# Side-chain swaps in a minibinder against the host attachment protein

Host attachment protein, the target: MLPHNALVVVADGHSATLFRNTAKSGLELSETTKVTQESLSGDGAQIDEGSPRDDEEATFAAQLSRHLNAMVLKNKFEDIAIIADPSTLGVMRKHYHKELQLRLRKEVAKTLTNSDVQTIQNSLS

Starting minibinder: SNKEYIKKIKKDLKIMKEDAKYNPEIEHLYYIAKDTATEVIKDGKDLEGFEKYIKGYKEDLAKRVEKLKNQ

Folding the sequences together gives this model.
Amino acid sequence: MLPHNALVVVADGHSATLFRNTAKSGLELSETTKVTQESLSGDGAQIDEGSPRDDEEATFAAQLSRHLNAMVLKNKFEDIAIIADPSTLGVMRKHYHKELQLRLRKEVAKTLTNSDVQTIQNSLS
Amino acid sequence: SNKEYIKKIKKDLKIMKEDAKYNPEIEHLYYIAKDTATEVIKDGKDLEGFEKYIKGYKEDLAKRVEKLKNQ
Repeated sequence: MLPHNALVVVADGHSATLFRNTAKSGLELSETTKVTQESLSGDGAQIDEGSPRDDEEATFAAQLSRHLNAMVLKNKFEDIAIIADPSTLGVMRKHYHKELQLRLRKEVAKTLTNSDVQTIQNSLS
Repeated sequence: SNKEYIKKIKKDLKIMKEDAKYNPEIEHLYYIAKDTATEVIKDGKDLEGFEKYIKGYKEDLAKRVEKLKNQ
């Protein structure tokens, strides 16, 4: 079971939603942030013209991992679970910092970005 | 075929299990991968994509073991 205040990331090749587990015991996810390639590029990143569509999904997965790496290096979470399709997970994993890997508690290889919170919570049980 | 992908996933998990003996951090990552694989195999969806994911994970853990041996 995920601890209190664990970060839960639900992603696909285009977007991610970040949640925190607010429950002291069990699982009650509260959405904190939505992330897209546009929102990650807003940190001074340049728009990369000419990227094919499939490369755009790989680019987003890498950018998301770098964002999560920055969070963990600033001690923003002690525990993380990641829910994404296998292709997105595969790219993300290549970019995980060691500190993120140490705090990784669960991965779920499903696309749940359009699912309600109850469905997301059930996938983590 | 799904049968062949499952066989490859299980083979890679076995290799990762052996590497897990070197360090508690590696053992932790193995159990994450094993639990995820159990769910994906039961679901039977996108086993090809998951097989690639697990192969990469196995290769990364092997590199970490080699790095630890050289410390």

All structures and outcomes here were computed by prediction, and none was measured in an assay.

## Acidic positions on binder helices 2 and 3

Round 1 combined D43Y in helix 2 with D60W in helix 3; the starting binder had no reliable pose from which to read contacts. The variant was predicted to underperform the starting sequence in binding. It could not be placed reliably either, leaving the result unexplained.

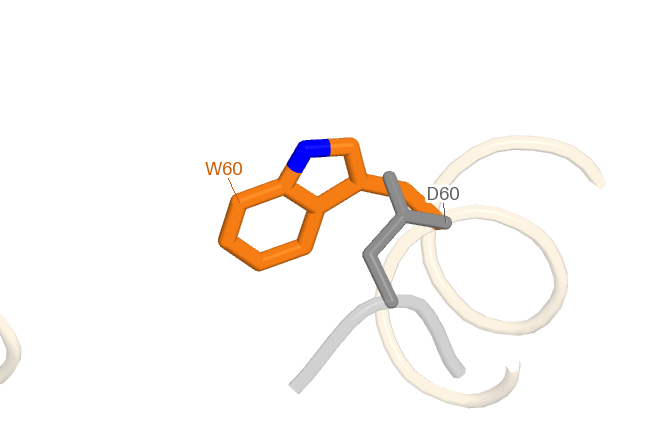
D60W, with the old binder laid onto the new pose, the old side chain gray and the new one orange; target residues, blue in close-ups, were too distant to draw. Here and below, any dashes link polar atoms that lie close in one sampled model; the discussion ignores those that don't recur across predictions.

Round 2 reversed a charge with D60R, again with no known partner for the aspartate. Modelled contact with the target weakened. The pose remained too uncertain to suggest why.

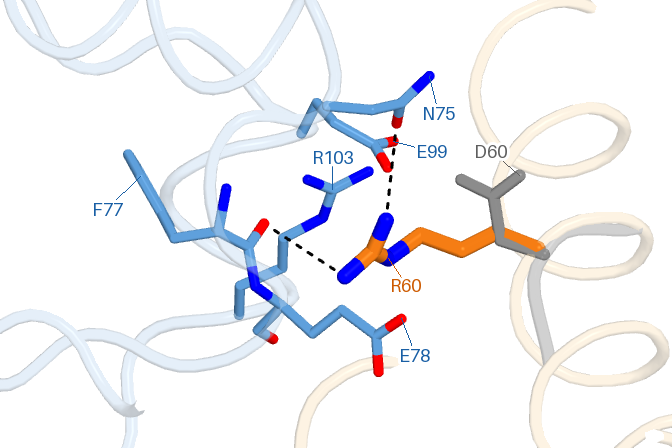
D60R, with the old binder laid onto the new pose, near target N75, F77, E78, E99 and R103.

Round 3 applied D43E, lengthening an acidic side chain whose contacts were unresolved. Predicted engagement with the target was greatly enhanced. E43 formed a salt bridge with target K110, perhaps because the extra methylene brought its carboxylate within reach. This variant became the parent sequence.

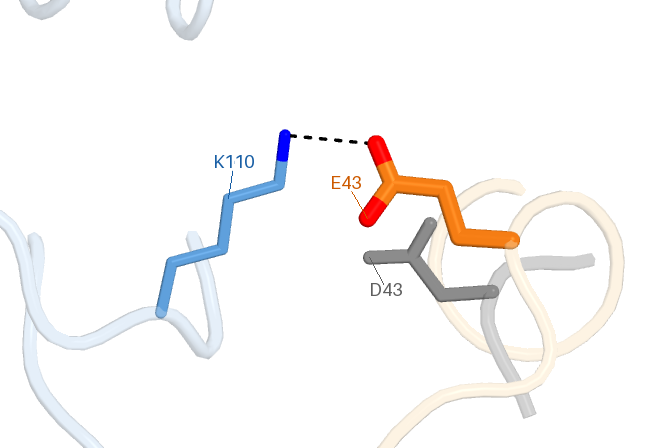
D43E beside target K110.

## The helical face opposite target P86, R93 and Q101

Round 4 made F50A in helix 3, where the phenylalanine had rested against target P86 and A109. Introducing it sharply lowered predicted binding. A50 only grazed P86, and although binder Y57 gained a hydrogen bond to target E107, that apparently did not offset the lost packing in this background.

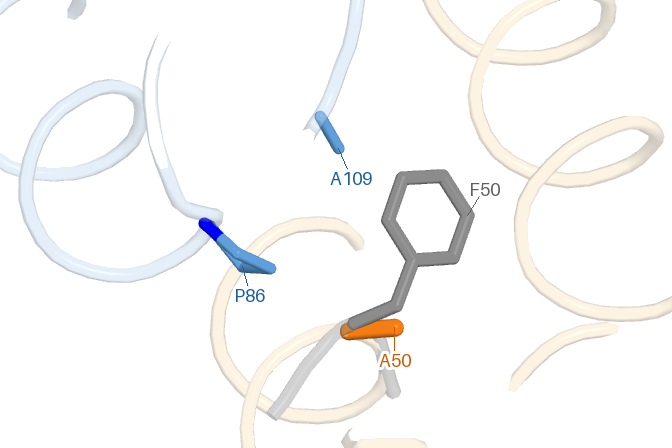
F50A with target P86 and A109.

Round 5 paired L29Q in helix 2 with Y57E in helix 3, replacing residues that lay against target Q101 and R93, respectively. With both introduced, computed affinity fell steeply. No dependable pose emerged; trading nonpolar surface for polar groups may have been costly at either site.

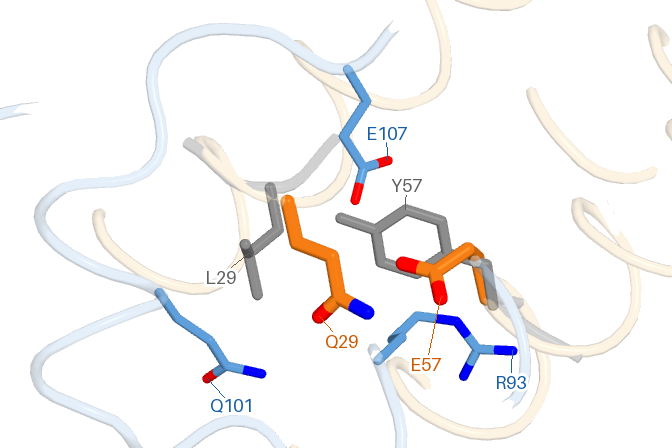
Y57E and L29Q, laid onto the earlier design's pose, with target R93, Q101 and E107.

Round 6 put G56Y and R64H into helix 3. The glycine had brushed target R93, and the arginine had hydrogen-bonded to target Q101. The pair was a large predicted setback. The binder could no longer be placed with confidence, possibly through crowding at position 56 or the shorter reach of histidine.

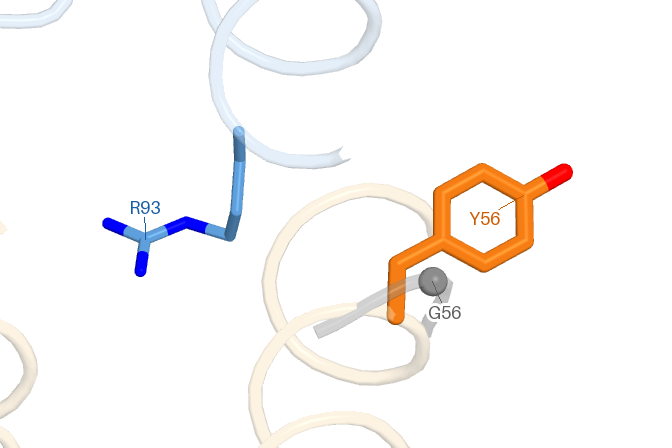
G56Y beside target R93.

Round 7 tested Y31N at a helix 2 position with no consistent target contact. The variant fell far short of the parent sequence in predicted binding. N31 found no partner either, but binder H28 lost its hydrogen bond to the backbone of target Q101, suggesting an indirect effect in this background.

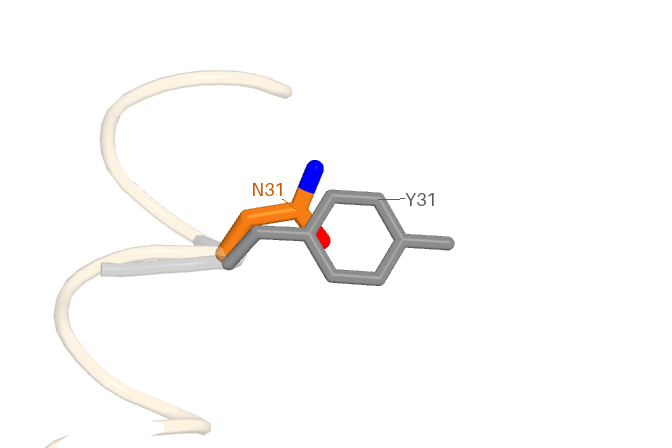
Y31N, with no target residue near enough to draw.

Round 8 applied D60G to the helix 3 aspartate, which formed a salt bridge with target R93 in the parent sequence. Contact with the target was expected to weaken greatly. No reliable pose remained, plausibly because glycine removed the charge pair and also tends to destabilize helices.

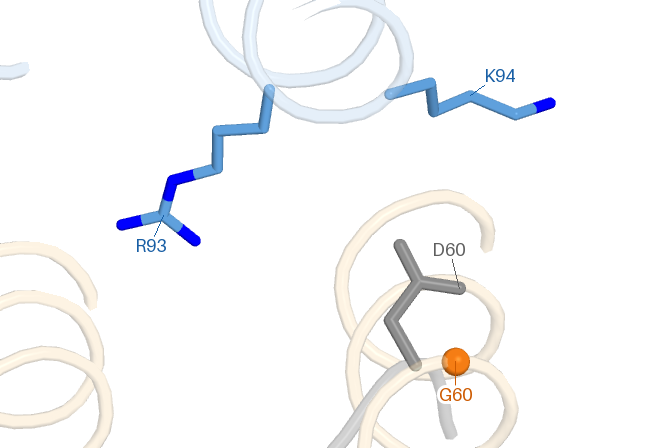
D60G with target R93 and K94.

Round 9 combined F50Y and A62K in helix 3. F50 had leaned on target P86 and A109, whereas A62 had no persistent partner. Modelled engagement was severely impaired. Y50 kept both contacts and K62 made none, while binder E25 lost its packing against target L102. The added hydroxyl may have been poorly accommodated, but the contacts did not settle the cause.

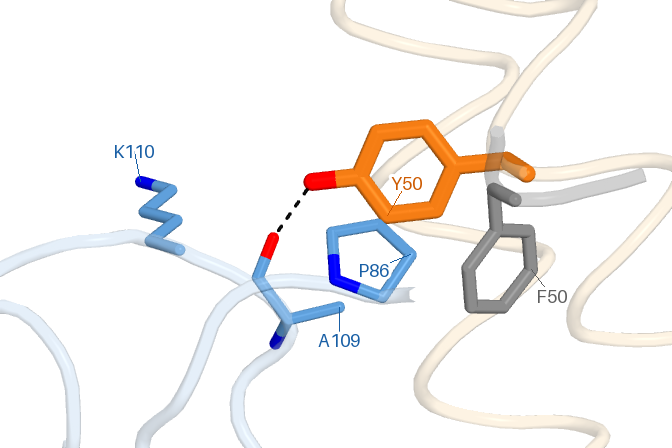
F50Y with target P86, A109 and K110.

## Around target E107 and K98

Round 10 joined T36A in helix 2 to F50A. The threonine had hydrogen-bonded to the backbone of target strand residue E107, and F50 had covered target P86 and A109. Introducing both raised predicted binding, and the variant became the parent sequence.

A36 and A50 only skimmed target E107 and P86, respectively, while binder Y57 gained packing and a hydrogen bond with E107. Binder L29 and Y53 lost their respective packing against target Q101 and G90. Since F50A alone had fared badly, T36A appeared to compensate, perhaps by letting the helices settle differently against the strand.

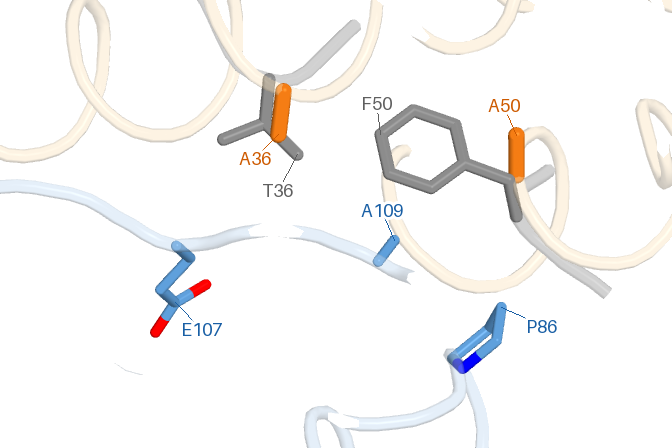
F50A and T36A with target P86, E107 and A109.

Round 11 made Y53L and D60E in helix 3. Y53 had nestled against target P86 and L89 and hydrogen-bonded to target E107, while D60 had paired with target R93. With these swaps, predicted affinity dropped sharply. The pose became uncertain; leucine lacks both ring and hydroxyl, and the longer acid may also have fitted poorly.

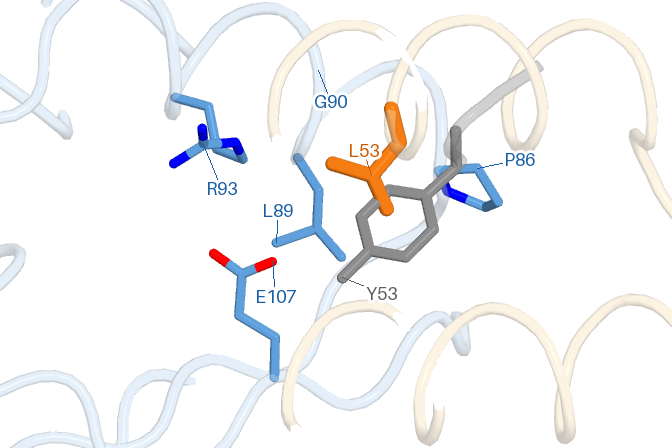
Y53L with target P86, L89, G90, R93 and E107.

Round 12 coupled E25N in helix 2 with D60E, altering residues that formed salt bridges with target K98 and R93, respectively. This was a major computed setback. N25 held no lasting contact and E60 scarcely met R93, although binder Y53 gained packing against target E107. Losing both bridges was the likely cause: keeping the charge at position 60 had not preserved the pairing.

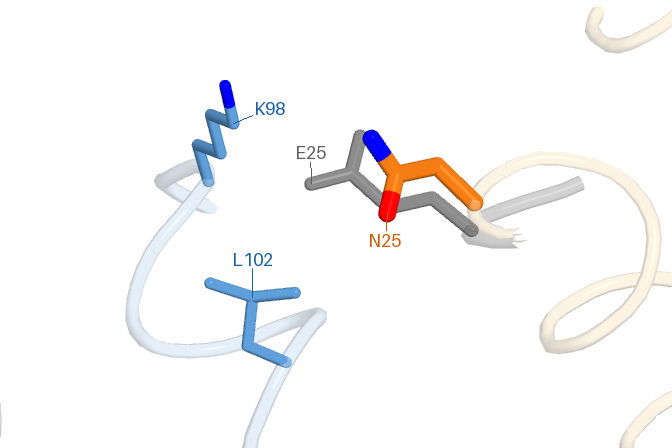
E25N with target K98 and L102.

Round 13 placed E25F and A36V in helix 2, where E25 had paired with target K98 and A36 had lightly touched target E107. The variant was predicted to underperform the parent sequence by a wide margin. It had no trustworthy pose, so either the lost charge or the branched side chain beside the strand could have contributed.

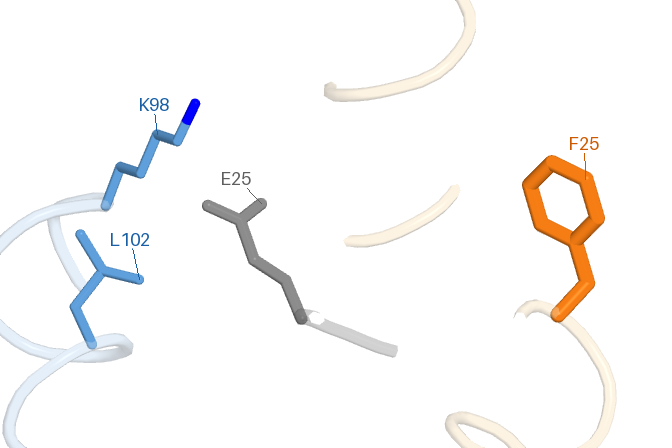
E25F, laid onto the earlier design's pose, with target K98 and L102.

## The target Q101 to R105 segment and outlying binder positions

Round 14 combined L29P in helix 2 with R64K in helix 3. L29 had grazed target Q101 and L104, and R64 had hydrogen-bonded to Q101. Predicted contact weakened. Neither new residue held a partner, and the binder also lost the E25 bridge to target K98, the G56 backbone hydrogen bond to target R93 and Y57 packing against target E107. Proline may have distorted the helix, though its effect could not be separated from that of lysine.

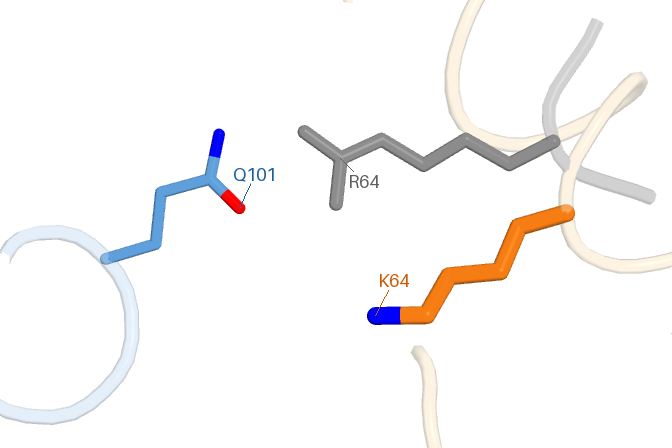
R64K beside target Q101.

Round 15 paired the loop swap N23G with Y31N; neither original residue consistently touched the target. Modelled engagement was enhanced, and both swaps entered the parent sequence. Neither new residue made a stable contact, while binder E43 went from a salt bridge with target K110 to packing against it. These contacts did not explain the gain. Glycine may have relaxed the loop, but N23G was never tested alone, and the background had changed since round 7.

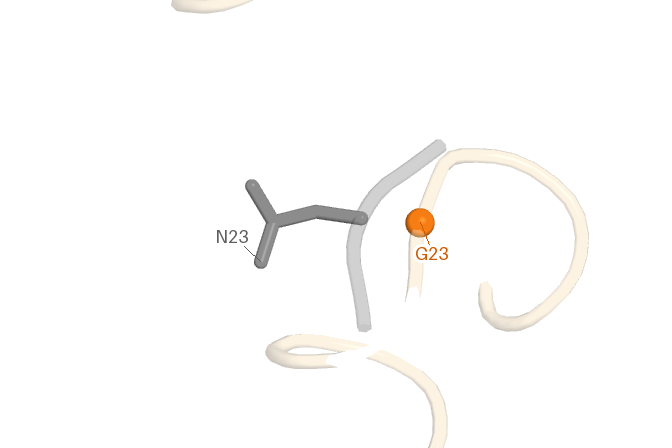
N23G, with no target residue near enough to draw.

Round 16 applied I32Y in helix 2 together with R64H. The isoleucine had sat against target L104, R105 and E107, and R64 had hydrogen-bonded to target Q101. Introducing the pair greatly lowered predicted binding. As with R64H in round 6, no reliable pose remained, though tyrosine might also have been too large for the space at position 32.

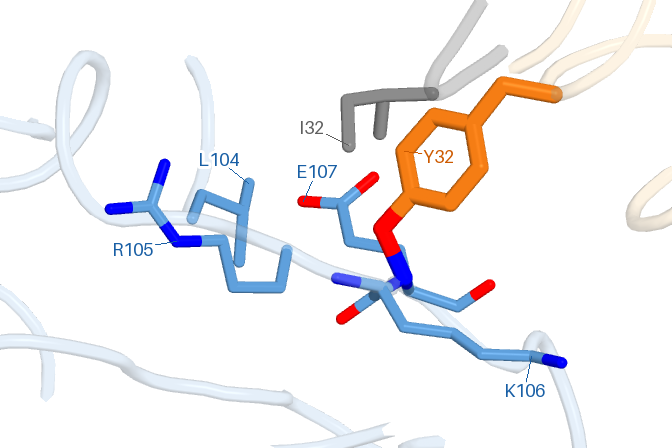
I32Y with target L104, R105, K106 and E107.

## From target K110 and P86 to R93

Round 17 made E43Q in helix 2 and G49V in helix 3. E43 had lain along target K110, and G49 had just reached target P86. With both introduced, computed affinity fell. Q43 kept the packing and hydrogen-bonded to the backbone of target A109, while V49 pressed against target P86 and S87. The lost negative charge or the extra bulk may have outweighed these added contacts.

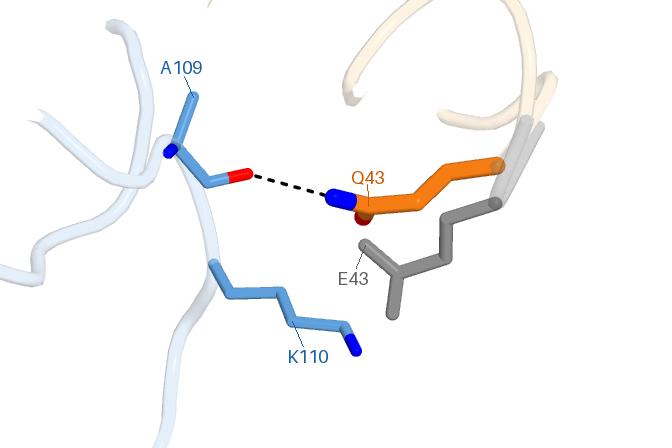
E43Q with target A109 and K110.

Round 18 changed neighbours in helix 3 with G56Y and Y57E. The G56 backbone had hydrogen-bonded to target R93, while Y57 had packed against target R93 and E107 and hydrogen-bonded to the latter. The pair was a severe predicted setback.

Y56 lay against target P86, S87 and G90, and E57 kept the packing and added a salt bridge with R93. Binder L29 and I32 gained packing against target R93 and K106, respectively, and E43 reverted to a salt bridge with target K110. However, E57 sat close to the like charge of target E107, and this repulsion, or a shift forced by Y56, may have overridden the gains.

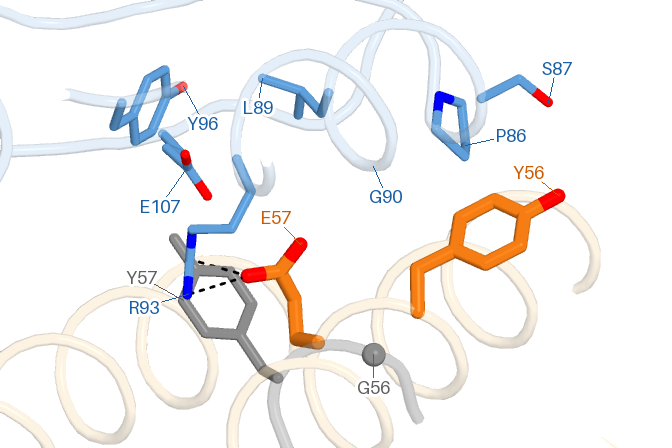
Y57E and G56Y with target residues including P86, S87, G90, R93 and E107.

Round 19 combined the loop swap D46L with Y57F. D46 had brushed target P86, and Y57 had spanned target R93 and E107. The variant trailed far behind the parent sequence in predicted binding. L46 packed against P86 and binder E43 regained its bridge to target K110, but F57 retained only R93, and binder H28 lost its bond to the target Q101 backbone. Loss of the tyrosine hydroxyl was a plausible cause, though it was not isolated.

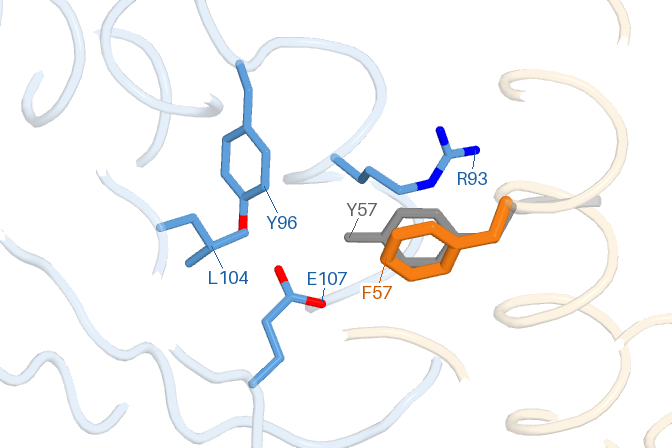
Y57F with target R93, Y96, L104 and E107.

## The interface as a whole

The best design came from round 15 and carried N23G, Y31N, T36A, D43E and F50A. It ranked far above the start in predicted binding, with a confidently modelled interface.

Final sequence: SNKEYIKKIKKDLKIMKEDAKYGPEIEHLYNIAKDAATEVIKEGKDLEGAEKYIKGYKEDLAKRVEKLKNQ

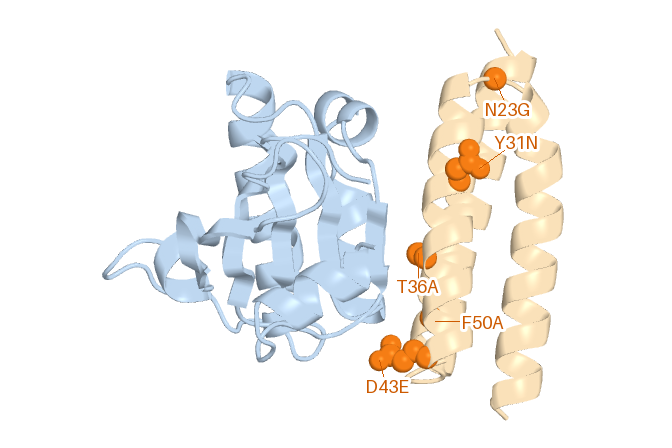
The final complex, with the target pale blue, the binder pale orange and side chains that differ from the start as orange spheres.

On binder helix 3, the predictions favored tyrosines at 53 and 57. Both hydrogen-bonded to target E107, with Y53 resting against target P86 and L89, and Y57 against target R93. They also favored glycine at 56 for a backbone hydrogen bond to R93, aspartate at 60 for a salt bridge to it, and arginine at 64 to reach target Q101.

On helix 2, the favored residues were isoleucine at 32 against target L104, R105 and E107, and glutamates at 25 and 43 toward target K98 and K110. Binder H28, never varied, hydrogen-bonded to the backbone of target Q101 and L104. Single swaps supported E43 and D60 directly, whereas most other preferences rested on paired swaps.

The predictions disfavored replacing D60, placing an acid beside target E107, putting proline in helix 2, or adding bulk at binder positions 32, 49 and 56. Context mattered as well: F50A and Y31N each fared badly alone and were favored only in the company of other swaps.